# Substitutions in a minibinder against a DUF1836 domain-containing protein

The target is a bacterial DUF1836 domain-containing protein.

Target sequence: MEELLDLKQRLEGQRPASWQELPDIALYMDQIISYMPRQLIHFDEGEALTSAMVNNYIKEGLVPRADGKRYGPIHLGYLTAVSALKKILSVRDTGILLAAGQARNKTPEELYTYFCAALDRALADTADTIDENATREDLPRLALDLALRSYANQLACARILDILQPPHSESPKKGKK

Starting binder sequence: MKDKDTSGFTLEQKRKYNLLLALYYAYLRNGAKNAPEESKEELVELMREFGYTEEEIKFIFSQ

Predicted structure:
């Protein structure tokens, strides 16, 4: 089917800009919001990034604060990762995963580069499961298979995050008491 | 505005083209009267660098 060929091709080829390809001039909120849709694959006009969402991510500690109302590659990198991860993880679990990534990758560039490499492998692996010669009769089975693979991966991911930071064993870090 | 084929671009050209797109789509979203003057100037300079015509540039500012 032509639609499956298009799906496969987009999964094979559409990637976020590399760190070196990100706009490197400090941008206003509206400029980063307008840029962000090109970082991830979209098949429809799904949920667009809003200033309220960006401000909430900053409030929750997922994205660094603006520098004098300006945003740069560091903010674009975190917004790309958060936008992808929030589709499958809670805000809390996204935070645990990003903190673990920061511990392994010393700079925002290293973290973003690692994220992009992992995303590339995941998208390529999914593209390899798409038979562009499949017929319309195959679509219910293909959709169920992908949905259940996603369920299994989400289960495993959630358990690993609980191992990294058990929900009720966390102590306050601020030292207020 | 017609998207360019960036497959032959250097990293610097790709970075500048992504900056052009960020400014362009923000401009379309918010209109000329609300855009910072420095952003308009940078957009025009980038459009010229990538070979957009003066007519294409003027058309954008007439929207």
């Amino acid at each position: 089917m032509e639609e499956l060929l298009d799906l496969k091709q987009r999964l094979e080829g559409q990637r976020p800009a590399s760190w070196q390809e990100l706009p490197d001039i400090a941008l206003y909120m509206d400029q980063i919001i307008s840029y962000m849709p090109r970082q991830l694959i979209h098949f429809d006009e799904g949920e667009a990034l809003t200033s309220a969402m960006v401000n909430n991510y900053i409030k929750e500690g997922l994205v660094p604060r603006a520098d004098g109302k300006r945003y740069g590659p560091i903010h674009l990198g975190y917004l790309t990762a958060v936008s992808a991860l929030k589709k499958i993880l809670s805000v809390r679990d996204t935070g645990i995963l990003l903190a673990a990534g920061q511990a392994r990758n010393k700079t925002p560039e290293e973290l973003y580069t690692y994220f992009c490499a992992a995303l590339d492998r995941a998208l390529a692996d999914t593209a390899d499961t798409i038979d562009e010669n499949a017929t319309r009769e195959d679509l219910p089975r293909l959709a169920l298979d992908l949905a259940l693979r996603s369920y299994a991966n989400q289960l495993a991911c959630a358990r690993i995050l609980d191992i990294l930071q058990p929900p009720h064993s966390e102590s306050p870090k601020k030292g207020k008491k | 505005m017609k998207d360019k084929d960036t497959s032959g671009f250097t990293l610097e050209q790709k970075r500048k083209y992504n900056l052009l797109l960020a400014l362009y789509y923000a401009y379309l979203r918010n209109g000329a009267k609300n855009a910072p003057e420095e952003s308009k100037e940078e957009l025009v300079e980038l459009m010229r660098e990538f070979g957009y015509t003066e007519e294409e540039i003027k058309f954008i500012f007439s929207q």

Every structure and every effect on binding described here is predicted by computation, not measured.

## L19T

The first mutant, L19T, gives a predicted gain over the starting binder. Position 19 lies in the binder's first helix, where leucine rests against target P23 and I25. Threonine keeps both contacts, and binder R15, a turn away, now also reaches target Q20. The smaller side chain may let the helix settle more comfortably against this target loop. This mutant becomes the template, the best design so far, on which the next substitution is made.

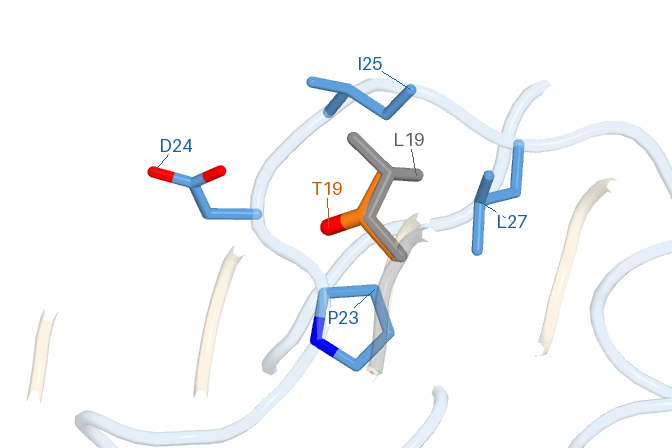
L19T near target P23, D24, I25 and L27, with the old side chain in gray, the new one in orange and target residues in blue. These views use one predicted model apiece and draw its polar contacts as dashes; only those that persist from model to model count as bonds in the text.

## E42I

E42I, in the binder's second helix, also brings a predicted gain. The glutamate only grazes target I25, whereas isoleucine sits firmly against it. A carboxylate is a poor partner for an aliphatic side chain, so the benefit probably comes from giving I25 a hydrophobic neighbor. The template now carries L19T and E42I.

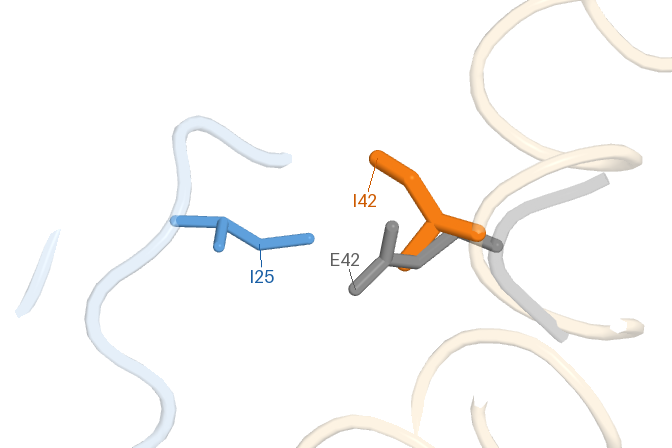
E42I beside target I25.

## K14H

With K14H, predicted binding is essentially unchanged. The lysine, in the first helix, lies along target E21 and forms a salt bridge with it; histidine keeps the contact but not the bridge. That charge pair therefore seems to contribute little, as is common when water competes for both partners. The template retains lysine.

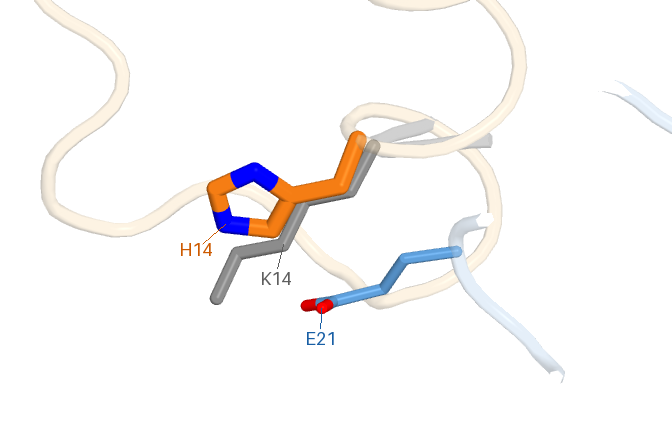
K14H beside target E21.

## A22Q

A22Q causes a large predicted loss. In the template, this first-helix alanine sets its methyl group against target Y35. The mutant cannot be placed on the target with confidence, so there are no new contacts to interpret. A reasonable inference is that a long, polar side chain does not fit where the helix comes this close to the target. Alanine stays.

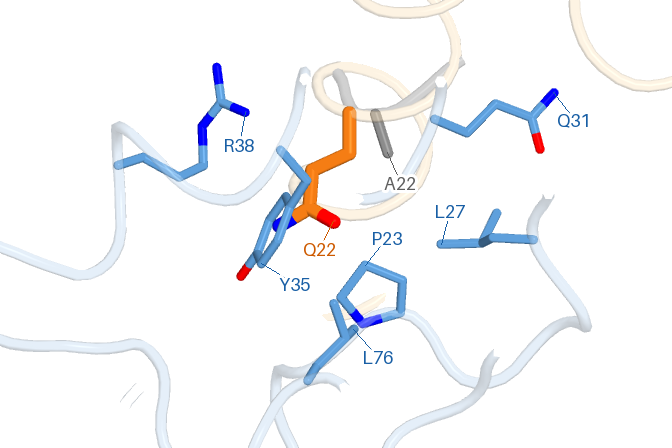
A22Q laid onto the template's pose, with target P23, L27, Q31, Y35 and R38.

## A22N

The shorter amide of A22N likewise produces a large predicted loss. Again there is no reliable model of the complex to show what replaces the alanine's contact with target Y35. Being a methylene shorter than glutamine is no remedy, which suggests that asparagine is still too bulky, too costly to strip of water, or both. The substitution is dropped.

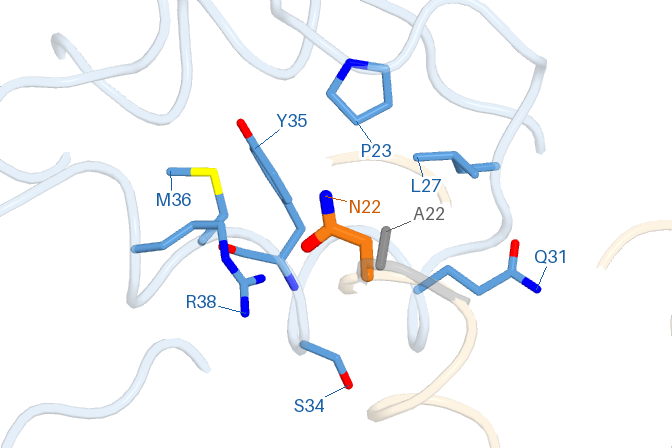
A22N laid onto the template's pose, with target P23, L27, Q31, S34 and Y35.

## K14R

K14R yields neither a predicted gain nor a loss. Arginine reproduces what lysine does, lying against target E21 and pairing with its carboxylate. Taken with the histidine mutant, this suggests that binder position 14 accepts several side chains able to reach E21, with or without a salt bridge. The template is unchanged.

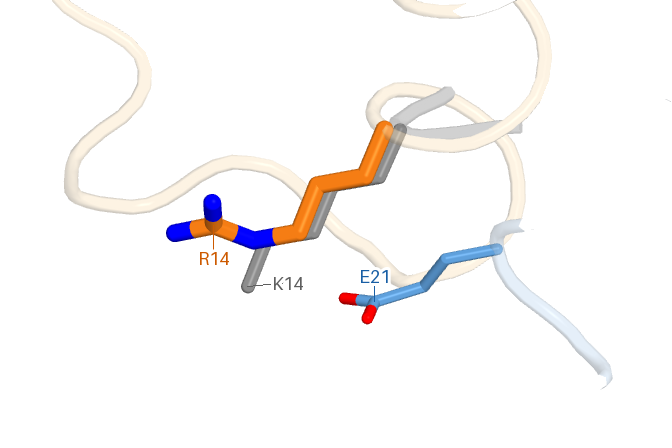
K14R next to target E21.

## S39A

A predicted loss follows from S39A. The serine, in the second helix, makes a hydrogen bond to target Q31, which alanine can only brush. The hydrogen bond from the backbone of binder A26 to target S34 disappears as well. The hydroxyl may thus help to seat both helices, in addition to making its own bond. Serine is kept.

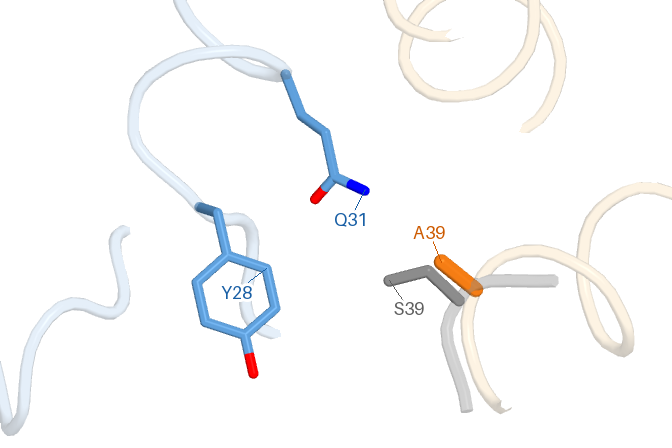
S39A with target Y28 and Q31.

## E38D

E38D makes no appreciable difference to predicted binding. Glutamate at this second-helix position forms a salt bridge with target R70, and aspartate does the same. The arginine is long, flexible and on a loop, so it can presumably adjust to a shorter partner. The template keeps glutamate.

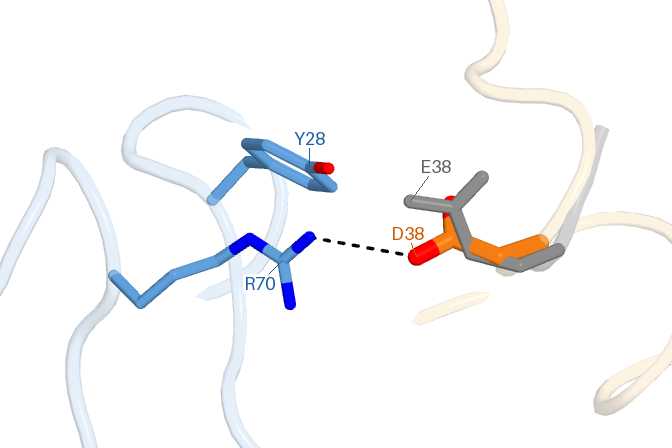
E38D with target Y28 and R70.

## D3E

Lengthening an acidic side chain with D3E gives a predicted gain. The aspartate, in the binder's N-terminal loop, has no persistent contact with the target, but glutamate forms a salt bridge with target R38. Since the charge is the same, the extra reach of one methylene is the likely cause. D3E joins L19T and E42I in the template.

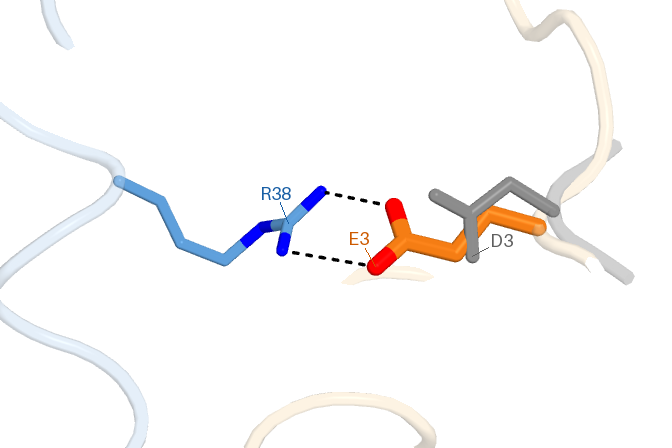
D3E beside target R38.

## Y27V

Y27V comes out as a predicted gain. Neither tyrosine nor valine at this first-helix position touches the target consistently, so the contacts do not explain the result. An effect on the binder's own fold is possible, but that is conjecture. The substitution is carried forward with L19T, E42I and D3E.

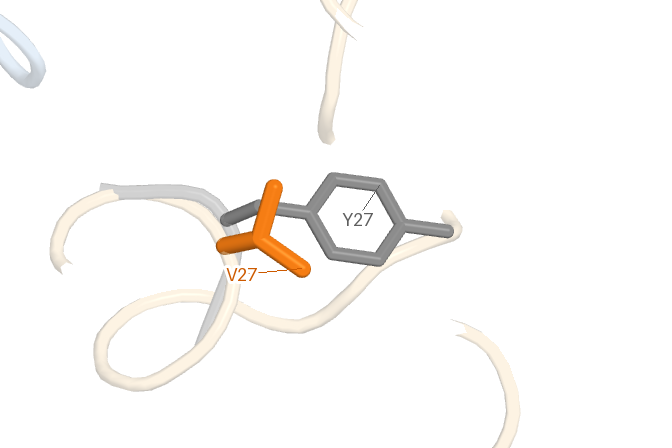
Y27V in the binder, with no target residue close enough to be drawn.

## A26L

For A26L, the outcome is a large predicted loss. The alanine, in the first helix, nestles against target D30 and Q31 while its backbone hydrogen-bonds to target S34. Leucine still meets D30 and Q31, but the backbone bond is gone and the surrounding contacts rearrange. Binder L23 moves from target Q31 to I25, binder I42 loses its hold on that isoleucine, and binder Y25 gains a contact with target S34 and a hydrogen bond to target R38.

The pattern suggests that the larger side chain levers the binder out of its seat, and that the new contacts are poor compensation. The template retains alanine.

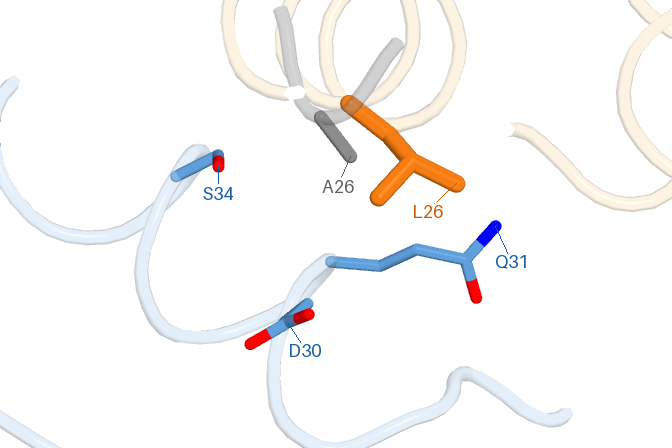
A26L with target D30, Q31 and S34.

## R15K

R15K is predicted to be about neutral. From the first helix, arginine spans target Q20, E21 and D24 and forms a salt bridge with D24. Lysine gives up Q20 but preserves the rest, including the bridge. A long, positively charged side chain appears sufficient here, and the Q20 contact that arrived with L19T seems to matter little on its own. Arginine remains.

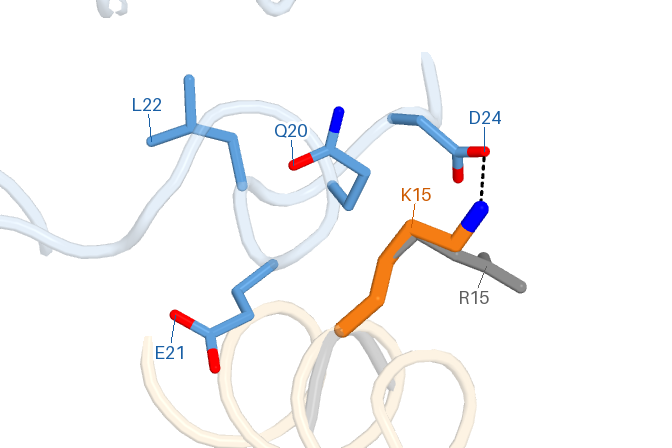
R15K alongside target Q20, E21, L22 and D24.

## E38D with D3E and Y27V present

Repeated on the current template, E38D again leaves predicted binding about where it was. This time the glutamate makes only glancing contact with target R70, while aspartate forms a salt bridge with it. Even regaining the bridge brings no clear benefit, which suggests that this pairing is peripheral to the interface. The substitution is not adopted.

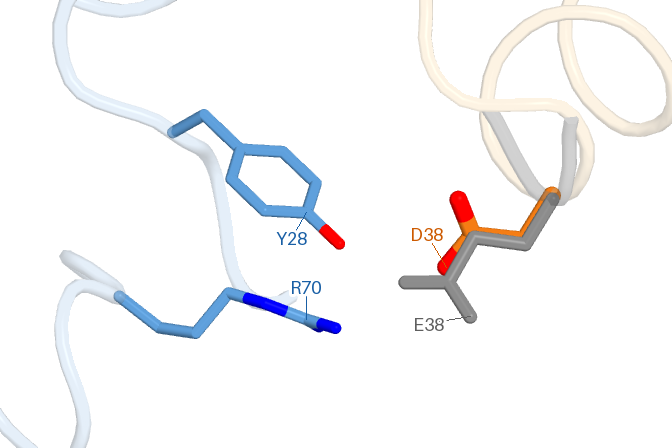
E38D on the current template, with target Y28 and R70.

## N30Y

Little changes in predicted binding with N30Y. The asparagine, late in the binder's first helix, hydrogen-bonds to target D30, whereas tyrosine simply leans against that residue. Binder A26 also loses its contact with target D30 and its backbone bond to target S34. The ring's broader surface may offset these changes, or the lost interactions may be worth little. Asparagine stays in the template.

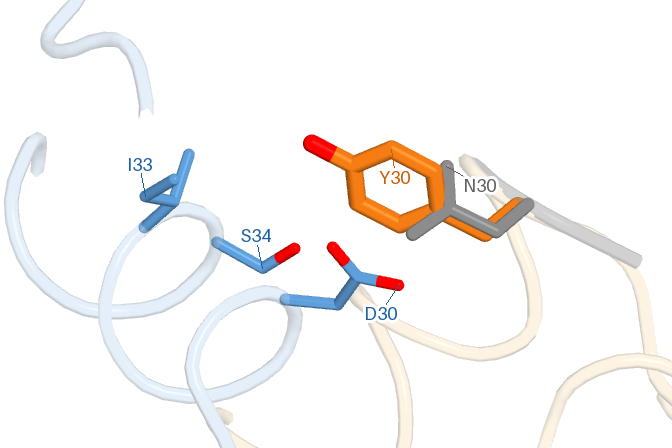
N30Y near target D30, I33 and S34.

## A22V

A22V results in a predicted loss, though a smaller one than either amide caused at this position. Where alanine touches target Y35, valine meets target P23, L27 and Q31 as well. Meanwhile binder L23 shifts from target Q31 to I25, as it did with A26L, and binder A26 parts from target D30.

The added contacts probably reflect crowding. All three replacements fit the picture of a tight site that tolerates a compact nonpolar group better than an amide but suits a methyl best. Alanine is retained.

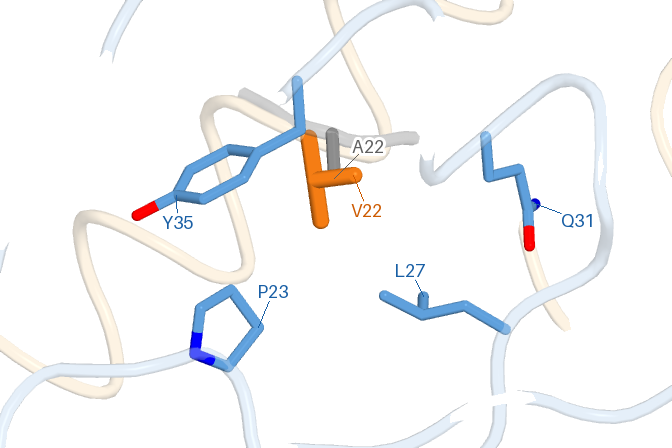
A22V among target P23, L27, Q31 and Y35.

## R29Q

The R29Q mutant is level with the template in predicted binding. The first-helix arginine only skims target I33 and S34, and glutamine has no lasting contact at all. A hydrogen bond appears between the backbone of binder A22 and target S34, with no evident net benefit. The arginine seems to lie at the rim of the interface, and it is left in place.

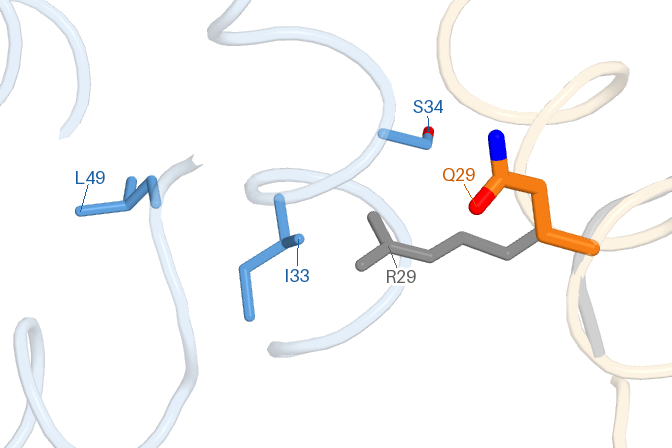
R29Q with target I33, S34 and L49.

## N18F

N18F leads to a predicted loss. The asparagine, in the first helix, fits against target P23 and Y35 and hydrogen-bonds to the backbone of target E21. Phenylalanine touches all of these and extends to target A17, but it cannot make the hydrogen bond. The likely lesson is that extra nonpolar contact does not repay depriving a backbone group of its partner, although the ring's bulk could also contribute. The template keeps asparagine.

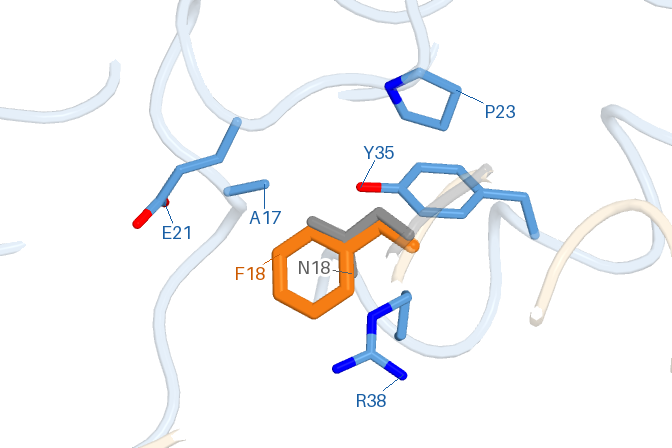
N18F among target A17, E21, P23, Y35 and R38.

## Y25S

No clear predicted gain or loss comes from Y25S. In the template, this first-helix tyrosine makes only marginal contact with target S34 and R38. Serine settles against S34, while binder A26 loses its backbone bond to that residue and its contact with target D30. The ring appears dispensable, but the substitution is not carried forward. As with N30Y, the A26 backbone bond goes without evident cost, so its absence alone is unlikely to explain the outcomes of S39A and A26L.

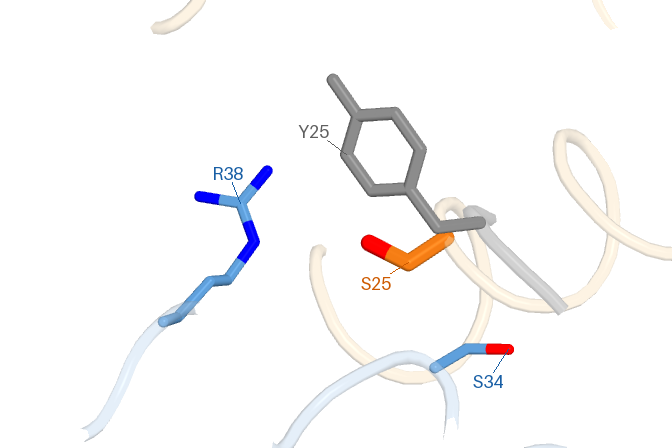
Y25S beside target S34 and R38.

## R29A

R29A leaves predicted binding much the same. Alanine gives up the arginine's light touch on target I33 and S34 and makes no stable contact of its own. This agrees with the glutamine mutant in suggesting that neither charge nor length matters much at binder position 29. The template stands.

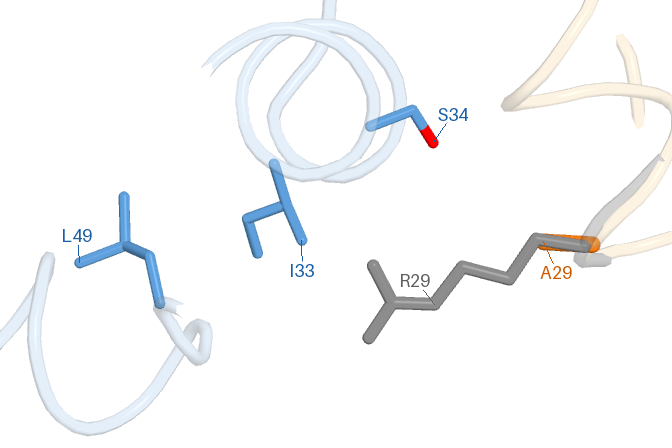
R29A with target I33, S34 and L49.

## D3E, L19T, Y27V and E42I together

The best design overall is the template carrying D3E, L19T, Y27V and E42I. It shows a large predicted gain over the starting binder, and its interface is modelled with confidence.

Final binder sequence: MKEKDTSGFTLEQKRKYNTLLALYYAVLRNGAKNAPEESKEILVELMREFGYTEEEIKFIFSQ

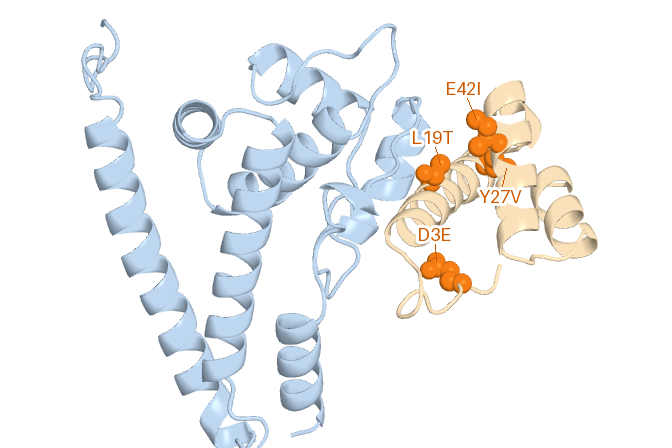
The final complex, with the target in pale blue, the binder in pale orange and the side chains from D3E, L19T, Y27V and E42I as orange spheres.

## What this target wants from a binder

The predictions favor a first helix that can lie close against target D30, Q31, S34 and Y35. That calls for alanine at binder positions 22 and 26, where every larger side chain tried gives a predicted loss. Around this close approach, they favor compact hydrogen-bonding residues: asparagine at 18 for the backbone of target E21, and serine at 39 for target Q31.

Target I25 is best served, among the residues compared, by threonine at binder position 19 and a hydrophobic isoleucine at 42. At binder position 3, the models prefer an acid long enough to reach target R38, while either arginine or lysine at 15 pairs with target D24. Valine is favored over tyrosine at binder position 27, for reasons the contacts do not reveal.

Binder positions 14, 25, 29, 30 and 38 tolerate the substitutions tried, so a modelled salt bridge or hydrogen bond is not always important. The changes to avoid, on these predictions, are added bulk at 22 or 26, amides at 22 in particular, and nonpolar replacements that remove the hydrogen bonds at 18 or 39, even when the new side chain touches more of the target.